# An antibody meets a Micromonospora sigma factor

Our target is a sigma factor, or possibly one domain of it, from an unclassified Micromonospora.

Target sequence: MTYEEFADMRLAPLLRYAVMLTGDPHQAQDLVQEAMVRVQLNWRRVARADSPERYVRRMLTNLAQWVAQHPGQVNPVR

Starting antibody Fv: VH: EVKLEESGGGLVQPGGSMKLSCAASGFAFLLDPMDWVRQSPEKGLEWVAEIYIIDDEIAIHYAESVKGRFTVSRDDSKSSVYLQMNSLRAEDTGIYYCSGINYLYWGQGTLVTVSA VL: QVVLTQSPGIMSASPGEKVTITCSASSSDSYIYWFQQKPGTSPKLWIYSHTQLVSGVPARFRGSGSGTSYSLTISRMEAEDAATYYCQQQSPDTVTFGGGTKLEIK

In silico complex, binder last:
Amino acid sequence: MTYEEFADMRLAPLLRYAVMLTGDPHQAQDLVQEAMVRVQLNWRRVARADSPERYVRRMLTNLAQWVAQHPGQVNPVR
Amino acid sequence: EVKLEESGGGLVQPGGSMKLSCAASGFAFLLDPMDWVRQSPEKGLEWVAEIYIIDDEIAIHYAESVKGRFTVSRDDSKSSVYLQMNSLRAEDTGIYYCSGINYLYWGQGTLVTVSA
Amino acid sequence: QVVLTQSPGIMSASPGEKVTITCSASSSDSYIYWFQQKPGTSPKLWIYSHTQLVSGVPARFRGSGSGTSYSLTISRMEAEDAATYYCQQQSPDTVTFGGGTKLEIK
């Protein structure tokens, strides 16, 4: 499965998950964009996980927790 | 802001040992995967090793040229990755970089010189 | 064993010229990345996943290719683009860099 195929199928569910984590649709979009850039950068490893979607959900949870502890920090890739 | 800083390089004799450290700040739990890359005038950029977490397990891979001599490790409580280098050879001479999040972030490098 | 062959090893270009640097891989099951490095500095990720520009990379840069043949193209050479460019292939358990292409301004 390619990164593009994964993103096409899973972006909407991942965004809904991020809204659940943050309670804020704008912050959720920022976190998903950060996560998906990292996933694309690292696709050769993510593609081999038992569940790539579960891997990304864990990344989103970690990012949301980090952002909550460091207000104002944004994705340095973008 | 993410910052990576290597340390521990220097002059060492062939057959000697050295341990490099890579300290991360800003995103300690966000710096996965981590890689060691070295550079010399003769060989250019050369991948050395990777360490990452997938499916709640640590995965580690080495370049064939260093397998059995180098060991990578991580200490998440110190936001650090290490490279233990044993049985050093002249061809291991170079600038050693740590790099994070699949090469998005790089340290400034630390010079390792293996010379008699 | 994976081999990456970059071509050319050294080249010069005048301001405004189109520049093409090629990277030939021994395997098609690979992810190709490009790096820019200037003397005395660390490499910088420039292009990832064959075609994606890192944020802040000028739009005159383009990554292209498929299978075993990939290219980095600069549509119009600028003085600041003088650097060494490396391609990199990422396989499941191995990472390989090309030998580099030194790009000089005329």
């Amino acid at each position: 499965m390619t990164y593009e195929e994964f993103a096409d199928m899973r972006l909407a569910p991942l965004l809904r998950y991020a809204v659940m984590l943050t309670g804020d649709p704008h912050q959720a979009q920022d976190l998903v964009q950060e996560a998906m850039v990292r996933v694309q950068l690292n696709w050769r490893r993510v593609a081999r996980a038992d569940s790539p979607e579960r891997y990304v959900r864990r990344m989103l949870t970690n990012l949301a927790q980090w952002v909550a502890q460091h207000p104002g920090q944004v994705n340095p890739v973008r | 802001e993410v910052k990576l800083e290597e340390s521990g390089g220097g002059l060492v004799q062939p057959g000697g040992s050295m341990k490099l450290s890579c300290a991360a700040s800003g995103f300690a739990f966000l710096l996965d995967p981590m890689d060691w890359v070295r550079q010399s005038p003769e060989k250019g950029l050369e991948w050395v090793a990777e360490i990452y977490i997938i499916d709640d397990e640590i995965a580690i891979h080495y370049a064939e040229s260093v397998k059995g001599r180098f060991t990578v490790s991580r200490d998440d409580s110190k936001s650090s990755v290490y490279l233990q280098m044993n049985s050093l050879r002249a061809e291991d001479t170079g600038i050693y970089y740590c790099s994070g999040i699949n090469y998005l972030y790089w340290g400034q490098g630390t010079l390792v010189t293996v010379s008699a | 064993q994976v081999v990456l062959t970059q071509s050319p090893g050294i080249m010069s270009a005048s301001p405004g010229e189109k520049v093409t640097i090629t990277c030939s891989a021994s395997s098609s099951d690979s992810y190709i990345y490009w790096f820019q490095q200037k003397p005395g500095t660390s490499p910088k990720l420039w292009i990832y996943s064959h075609t994606q520009l890192v944020s802040g990379v000028p739009a005159r840069f383009r990554g292209s290719g498929s299978g075993t043949s990939y290219s980095l193209t600069i549509s119009r050479m600028e003085a600041e683009d003088a650097a060494t460019y490396y391609c990199q292939q990422q396989s499941p358990d191995t990472v390989t860099f090309g030998g580099g292409t030194k790009l000089e301004i005329k």

The site is mostly helical, mixing arginines such as Arg44, Arg45 and Arg58 with hydrophobic side chains such as Leu41 and Trp66. Antibody residues carry H: or L: for heavy or light chain, numbered sequentially along each; target residues have no prefix. Every structure and binding effect here is a computed estimate, presumably reasonable but never measured.

## H:asparagine 102 to isoleucine, L:tyrosine 48 to asparagine

We begin with H:Asn102, which lies against Leu41 and Asn42 and hydrogen-bonds to Arg45 and the Leu41 backbone. L:Tyr48 rests on Gln40 and Leu41. Predicted binding is about unchanged. Isoleucine keeps the packing without the hydrogen bonds, and L:Asn48 only grazes Leu41; new CDR-H1 contacts may compensate.

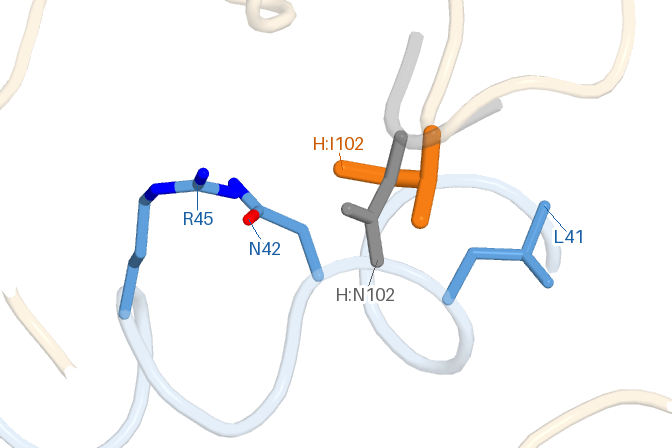
H:asparagine 102 to isoleucine near Leu41, Asn42 and Arg45, with the old side chain gray, the new orange and the target blue. Each close-up shows one of several predicted models, with close polar atoms joined by dashes; the description keeps to bonds found in a majority of the models.

## H:tyrosine 52 to glutamate

In CDR-H2, H:Tyr52 leans on Arg45 and hydrogen-bonds to Arg48. The predicted effect is negative, and the complex cannot be placed reliably. Glutamate's charge looks suited to arginines, but the ring's broad surface probably matters more.

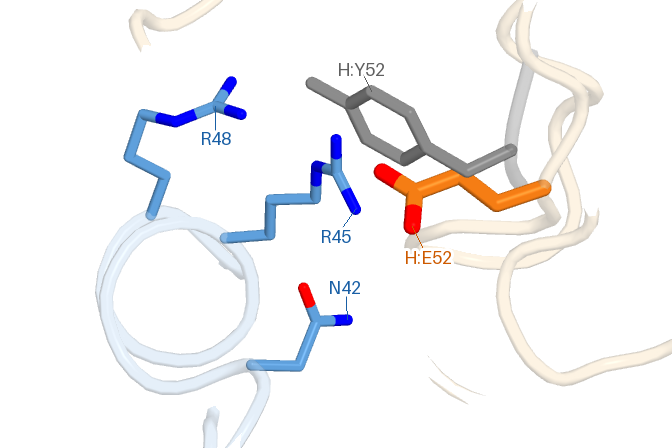
H:tyrosine 52 to glutamate beside Asn42, Arg45 and Arg48.

## H:proline 33 to alanine, H:glutamate 50 to isoleucine

H:Pro33 touches Asn42 and Arg45, while H:Glu50 forms salt bridges with Arg44 and Arg45. Together the mutations give a predicted loss. Alanine hardly reaches Arg45, isoleucine merely rests against it, and H:Asp35 loses its salt bridge there too. Leaving these arginines without acidic partners is a plausible cause.

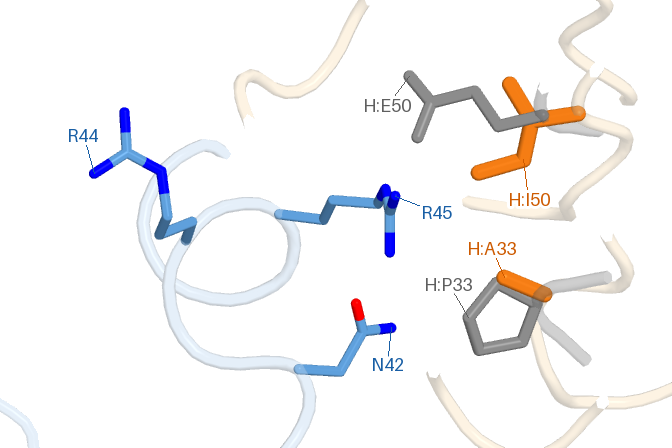
H:proline 33 to alanine and H:glutamate 50 to isoleucine, with Asn42, Arg44 and Arg45.

## H:aspartate 55 to threonine

H:Asp55 contacts Ala49 and hydrogen-bonds to the Asp50 backbone, close to that residue's negative charge. The predicted effect is neutral. Threonine makes no lasting contact, so relief from repulsion may balance the lost bond.

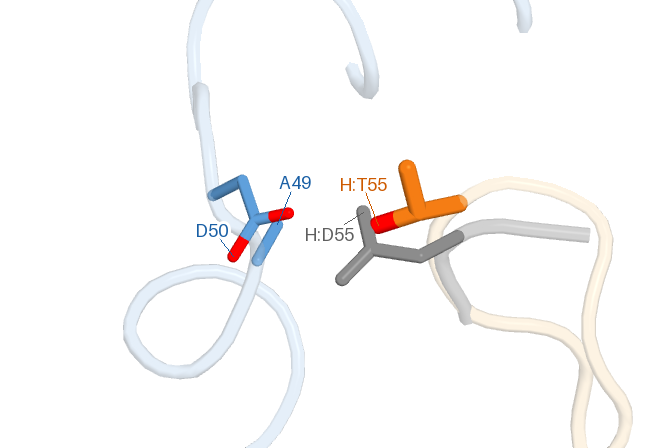
H:aspartate 55 to threonine near Ala49 and Asp50.

## H:tyrosine 52 to isoleucine, H:isoleucine 54 to valine

We return to H:Tyr52, partner of Arg45 and Arg48, along with H:Ile54, which touches Ala49. Predicted binding is weaker, again with no dependable pose. Both variants lacking the tyrosine fare alike, which implicates it, though valine may contribute.

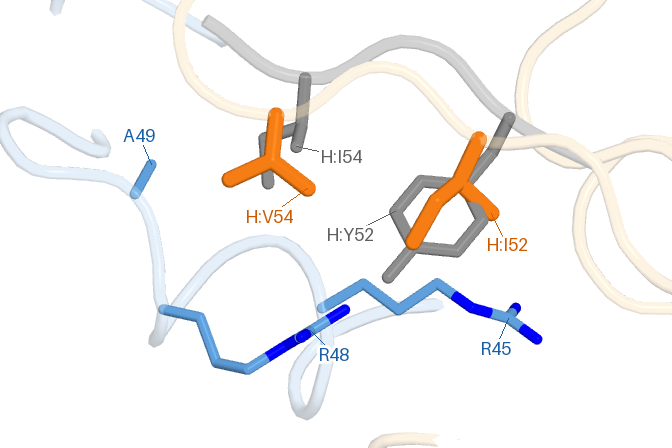
H:tyrosine 52 to isoleucine and H:isoleucine 54 to valine, with Arg45, Arg48 and Ala49.

## H:proline 33 to glycine

This time H:Pro33, against Asn42 and Arg45, changes alone. Predicted binding holds steady, although glycine scarcely meets Arg45. The ring seems dispensable, pointing toward H:Glu50 in the earlier paired loss.

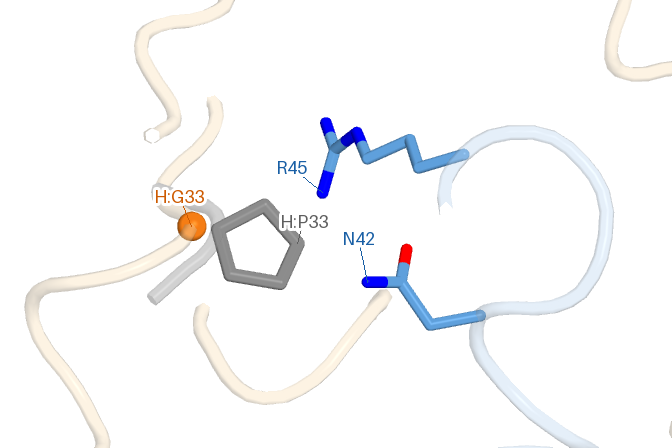
H:proline 33 to glycine beside Asn42 and Arg45.

## H:aspartate 32 to phenylalanine

Next door, H:Asp32 only brushes Tyr55. There is no clear predicted change. Phenylalanine settles against Arg38 and Met59 while H:Leu30 leaves Leu63, perhaps trading one patch of packing for another.

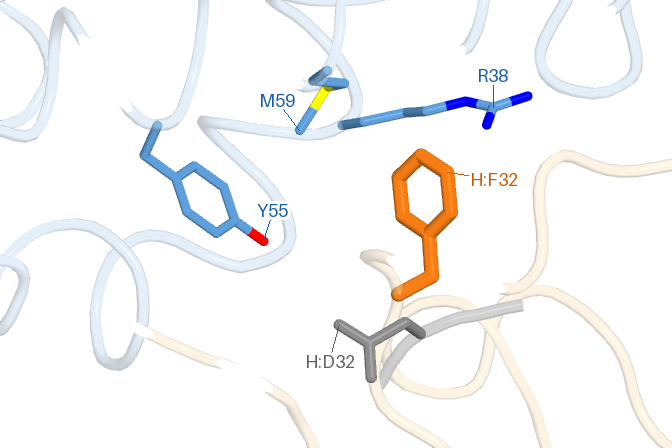
H:aspartate 32 to phenylalanine among Arg38, Tyr55 and Met59.

## H:proline 33 to serine

Now a hydroxyl replaces the proline ring beside Asn42 and Arg45. The predicted effect is again neutral. Serine hydrogen-bonds to Arg45, but this position appears to tolerate small residues without rewarding that bond.

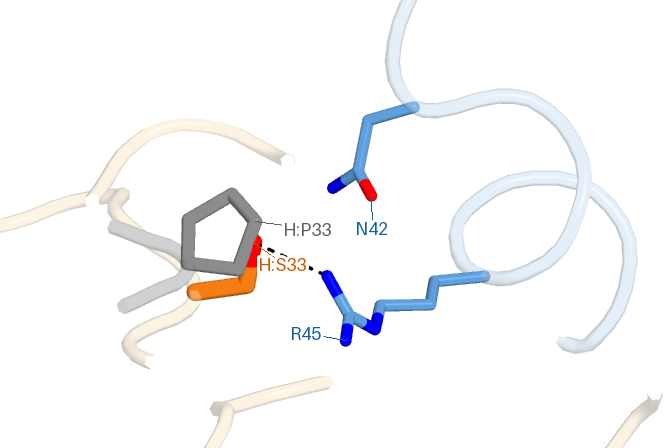
H:proline 33 to serine with Asn42 and Arg45.

## H:alanine 28 to proline, H:isoleucine 54 to proline

H:Ala28 has no stable partner, and H:Ile54 sits on Ala49. The pair brings a predicted gain and becomes the running best. H:Pro28 meets Leu63 and Trp66; H:Pro54 lies against Tyr55, its backbone hydrogen-bonding to Arg58. Prolines restrict loop motion and may hold these contacts ready, but we cannot separate their contributions.

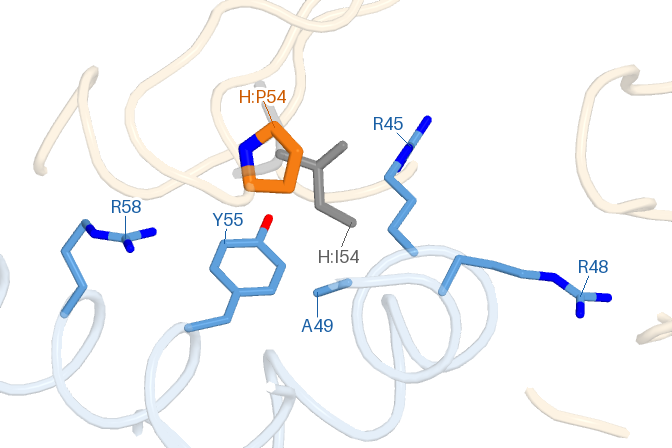
H:isoleucine 54 to proline amid Arg45, Arg48, Ala49, Tyr55 and Arg58.

## H:proline 28 to tyrosine

The new H:Pro28 rests on Leu63 and Trp66. Replacing it leaves predicted binding much the same, though tyrosine finds no consistent contact. That hints that H:Pro54 is the more important proline. Both stay in the running best.

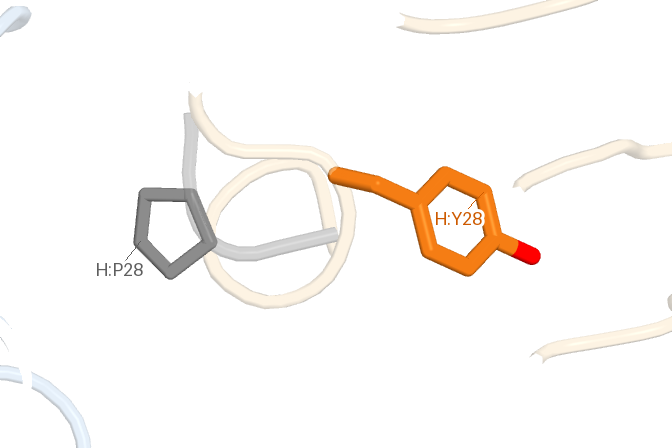
H:proline 28 to tyrosine, the old binder overlaid on the new pose, with no target residue near enough to draw.

## H:leucine 31 to glycine

H:Leu31 touches Asn62 in the running best. We see neither predicted gain nor loss. Glycine loses the contact, but the H:Leu30 backbone now hydrogen-bonds to Asn62, possibly making up for it.

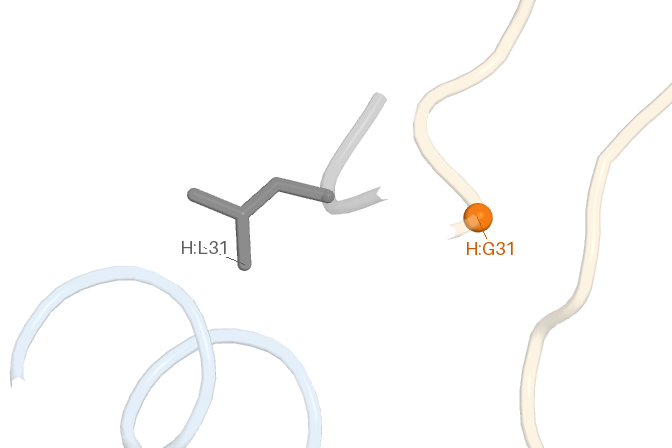
H:leucine 31 to glycine, the old binder overlaid on the new pose, with no target residue in range.

## H:asparagine 102 to serine

Back in CDR-H3, H:Asn102 contacts Leu41 and Asn42, hydrogen-bonding to Arg45 and the Leu41 backbone. Predicted binding is stronger, so serine joins the running best. It gives up the Arg45 bond but keeps the packing and the Leu41 bond, which isoleucine lacks. A smaller polar side chain may simply fit more comfortably.

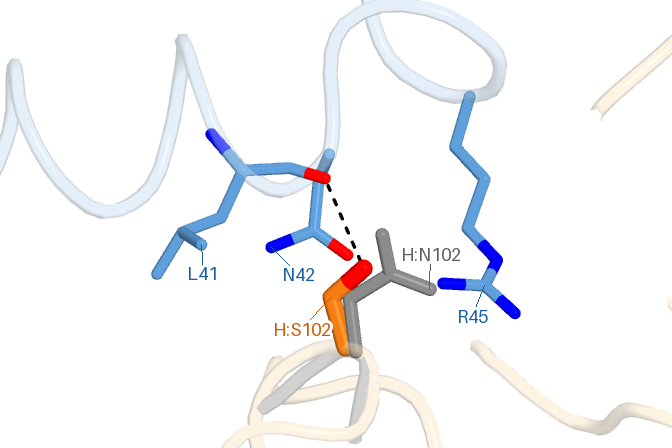
H:asparagine 102 to serine against Leu41, Asn42 and Arg45.

## H:aspartate 55 to asparagine, L:proline 92 to serine

H:Asp55 still adjoins Ala49 and Asp50, and the L:Pro92 backbone hydrogen-bonds to Arg48. The predicted effect is negligible. Asparagine bonds to Arg54 instead, while serine's backbone reaches Arg44 and Arg48. As with threonine, the charge at H:55 looks optional.

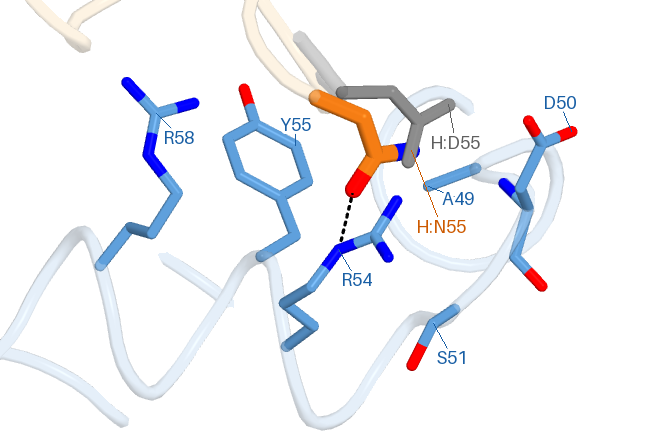
H:aspartate 55 to asparagine with Ala49, Asp50, Arg54 and Arg58.

## H:leucine 31 to glutamate, L:aspartate 93 to glycine

H:Leu31 now leans on Arg58, and L:Asp93 skims Arg44 and Arg48. The result is a predicted loss. Glutamate adds a salt bridge to Arg58 and a hydrogen bond to Asn62, while glycine barely reaches Arg48. Elsewhere, H:Ile53 loses its backbone bond to Arg58 and H:Glu50 a salt bridge to Arg48. These mixed changes offer no clear explanation.

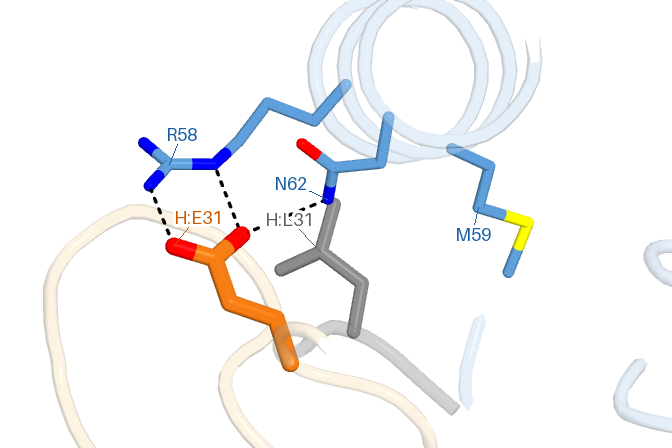
H:leucine 31 to glutamate near Arg58, Met59 and Asn62.

## H:isoleucine 101 to threonine, L:valine 95 to isoleucine

H:Ile101 contacts Val77, while L:Val95 falls almost short of Arg44. The predicted effect is positive, and both mutations enter the running best. Threonine lies against Arg38, which gains a hydrogen bond from H:Tyr105, and the longer isoleucine packs against Arg44. Either may improve the fit around an arginine; neither is tested alone.

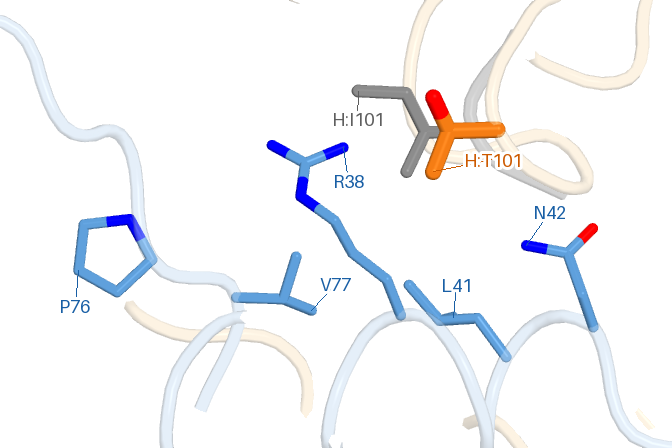
H:isoleucine 101 to threonine with Arg38, Leu41, Asn42 and Val77.

## H:proline 54 to valine, L:valine 54 to asparagine

H:Pro54 sits on Tyr55 with its backbone bonded to Arg58, and L:Val54 touches Val77. Predicted binding weakens. H:Val54 contacts Ala49 and Tyr55, but the backbone bonds from H:53 and H:54 to Arg58 disappear, and L:Asn54 leaves Val77. A looser loop, lost hydrophobic contact or both could be responsible.

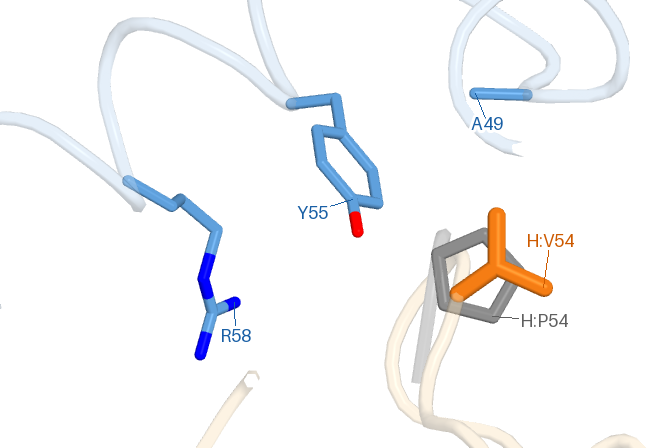
H:proline 54 to valine beside Ala49, Tyr55 and Arg58.

## L:proline 92 to alanine

In CDR-L3, the L:Pro92 backbone hydrogen-bonds to Arg44 and Arg48. Predicted binding stays level, with alanine keeping the Arg48 bond. As serine also suggests, the backbone probably matters more than the side chain here.

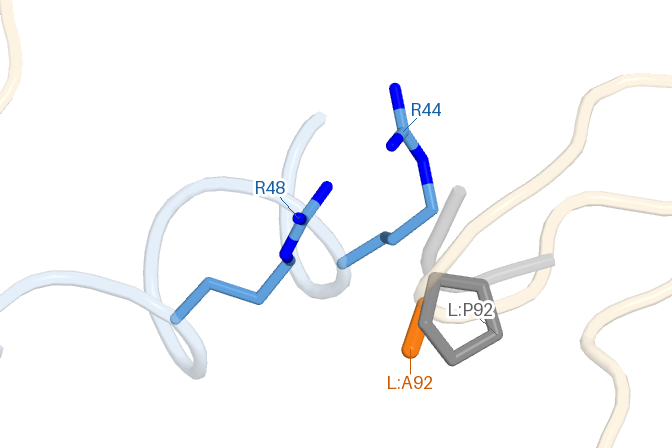
L:proline 92 to alanine next to Arg44 and Arg48.

## What this target wants

The best design carries H:Pro28, H:Pro54, H:Thr101, H:Ser102 and L:Ile95. Its predicted binding is far stronger than the starting antibody's, and its interface is modelled with confidence.

Final sequence: VH: EVKLEESGGGLVQPGGSMKLSCAASGFPFLLDPMDWVRQSPEKGLEWVAEIYIPDDEIAIHYAESVKGRFTVSRDDSKSSVYLQMNSLRAEDTGIYYCSGTSYLYWGQGTLVTVSA VL: QVVLTQSPGIMSASPGEKVTITCSASSSDSYIYWFQQKPGTSPKLWIYSHTQLVSGVPARFRGSGSGTSYSLTISRMEAEDAATYYCQQQSPDTITFGGGTKLEIK

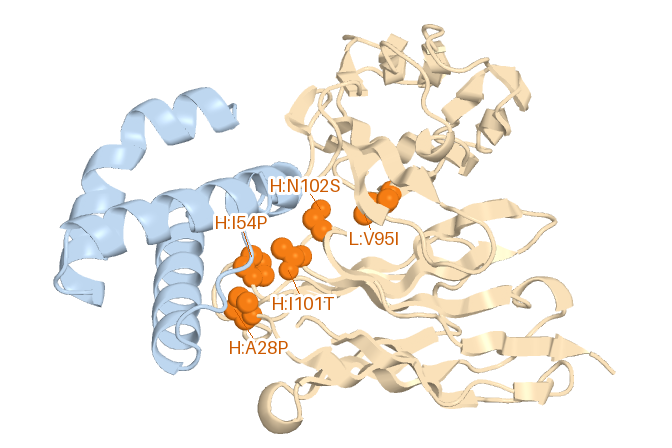
The final complex, target pale blue and binder pale orange, with side chains that differ from the start as orange spheres.

The predictions favor surrounding Arg44 and Arg45 with both charge and packing: acids at H:35 and H:50, tyrosine at H:52 and isoleucine at L:95. They favor a small hydrogen-bond donor, serine, at H:102 against the Leu41 backbone. Proline at H:54 by Tyr55 and Arg58, threonine at H:101 by Arg38 and valine at L:54 by Val77 also look worth keeping, though their support, like that for H:50 and L:95, comes from paired mutations.

Positions H:28, H:32, H:33, H:55 and L:92 appear more forgiving. The predictions argue against removing the H:52 ring or the H:50 acid, and against assuming that another glutamate will help just because an arginine is nearby.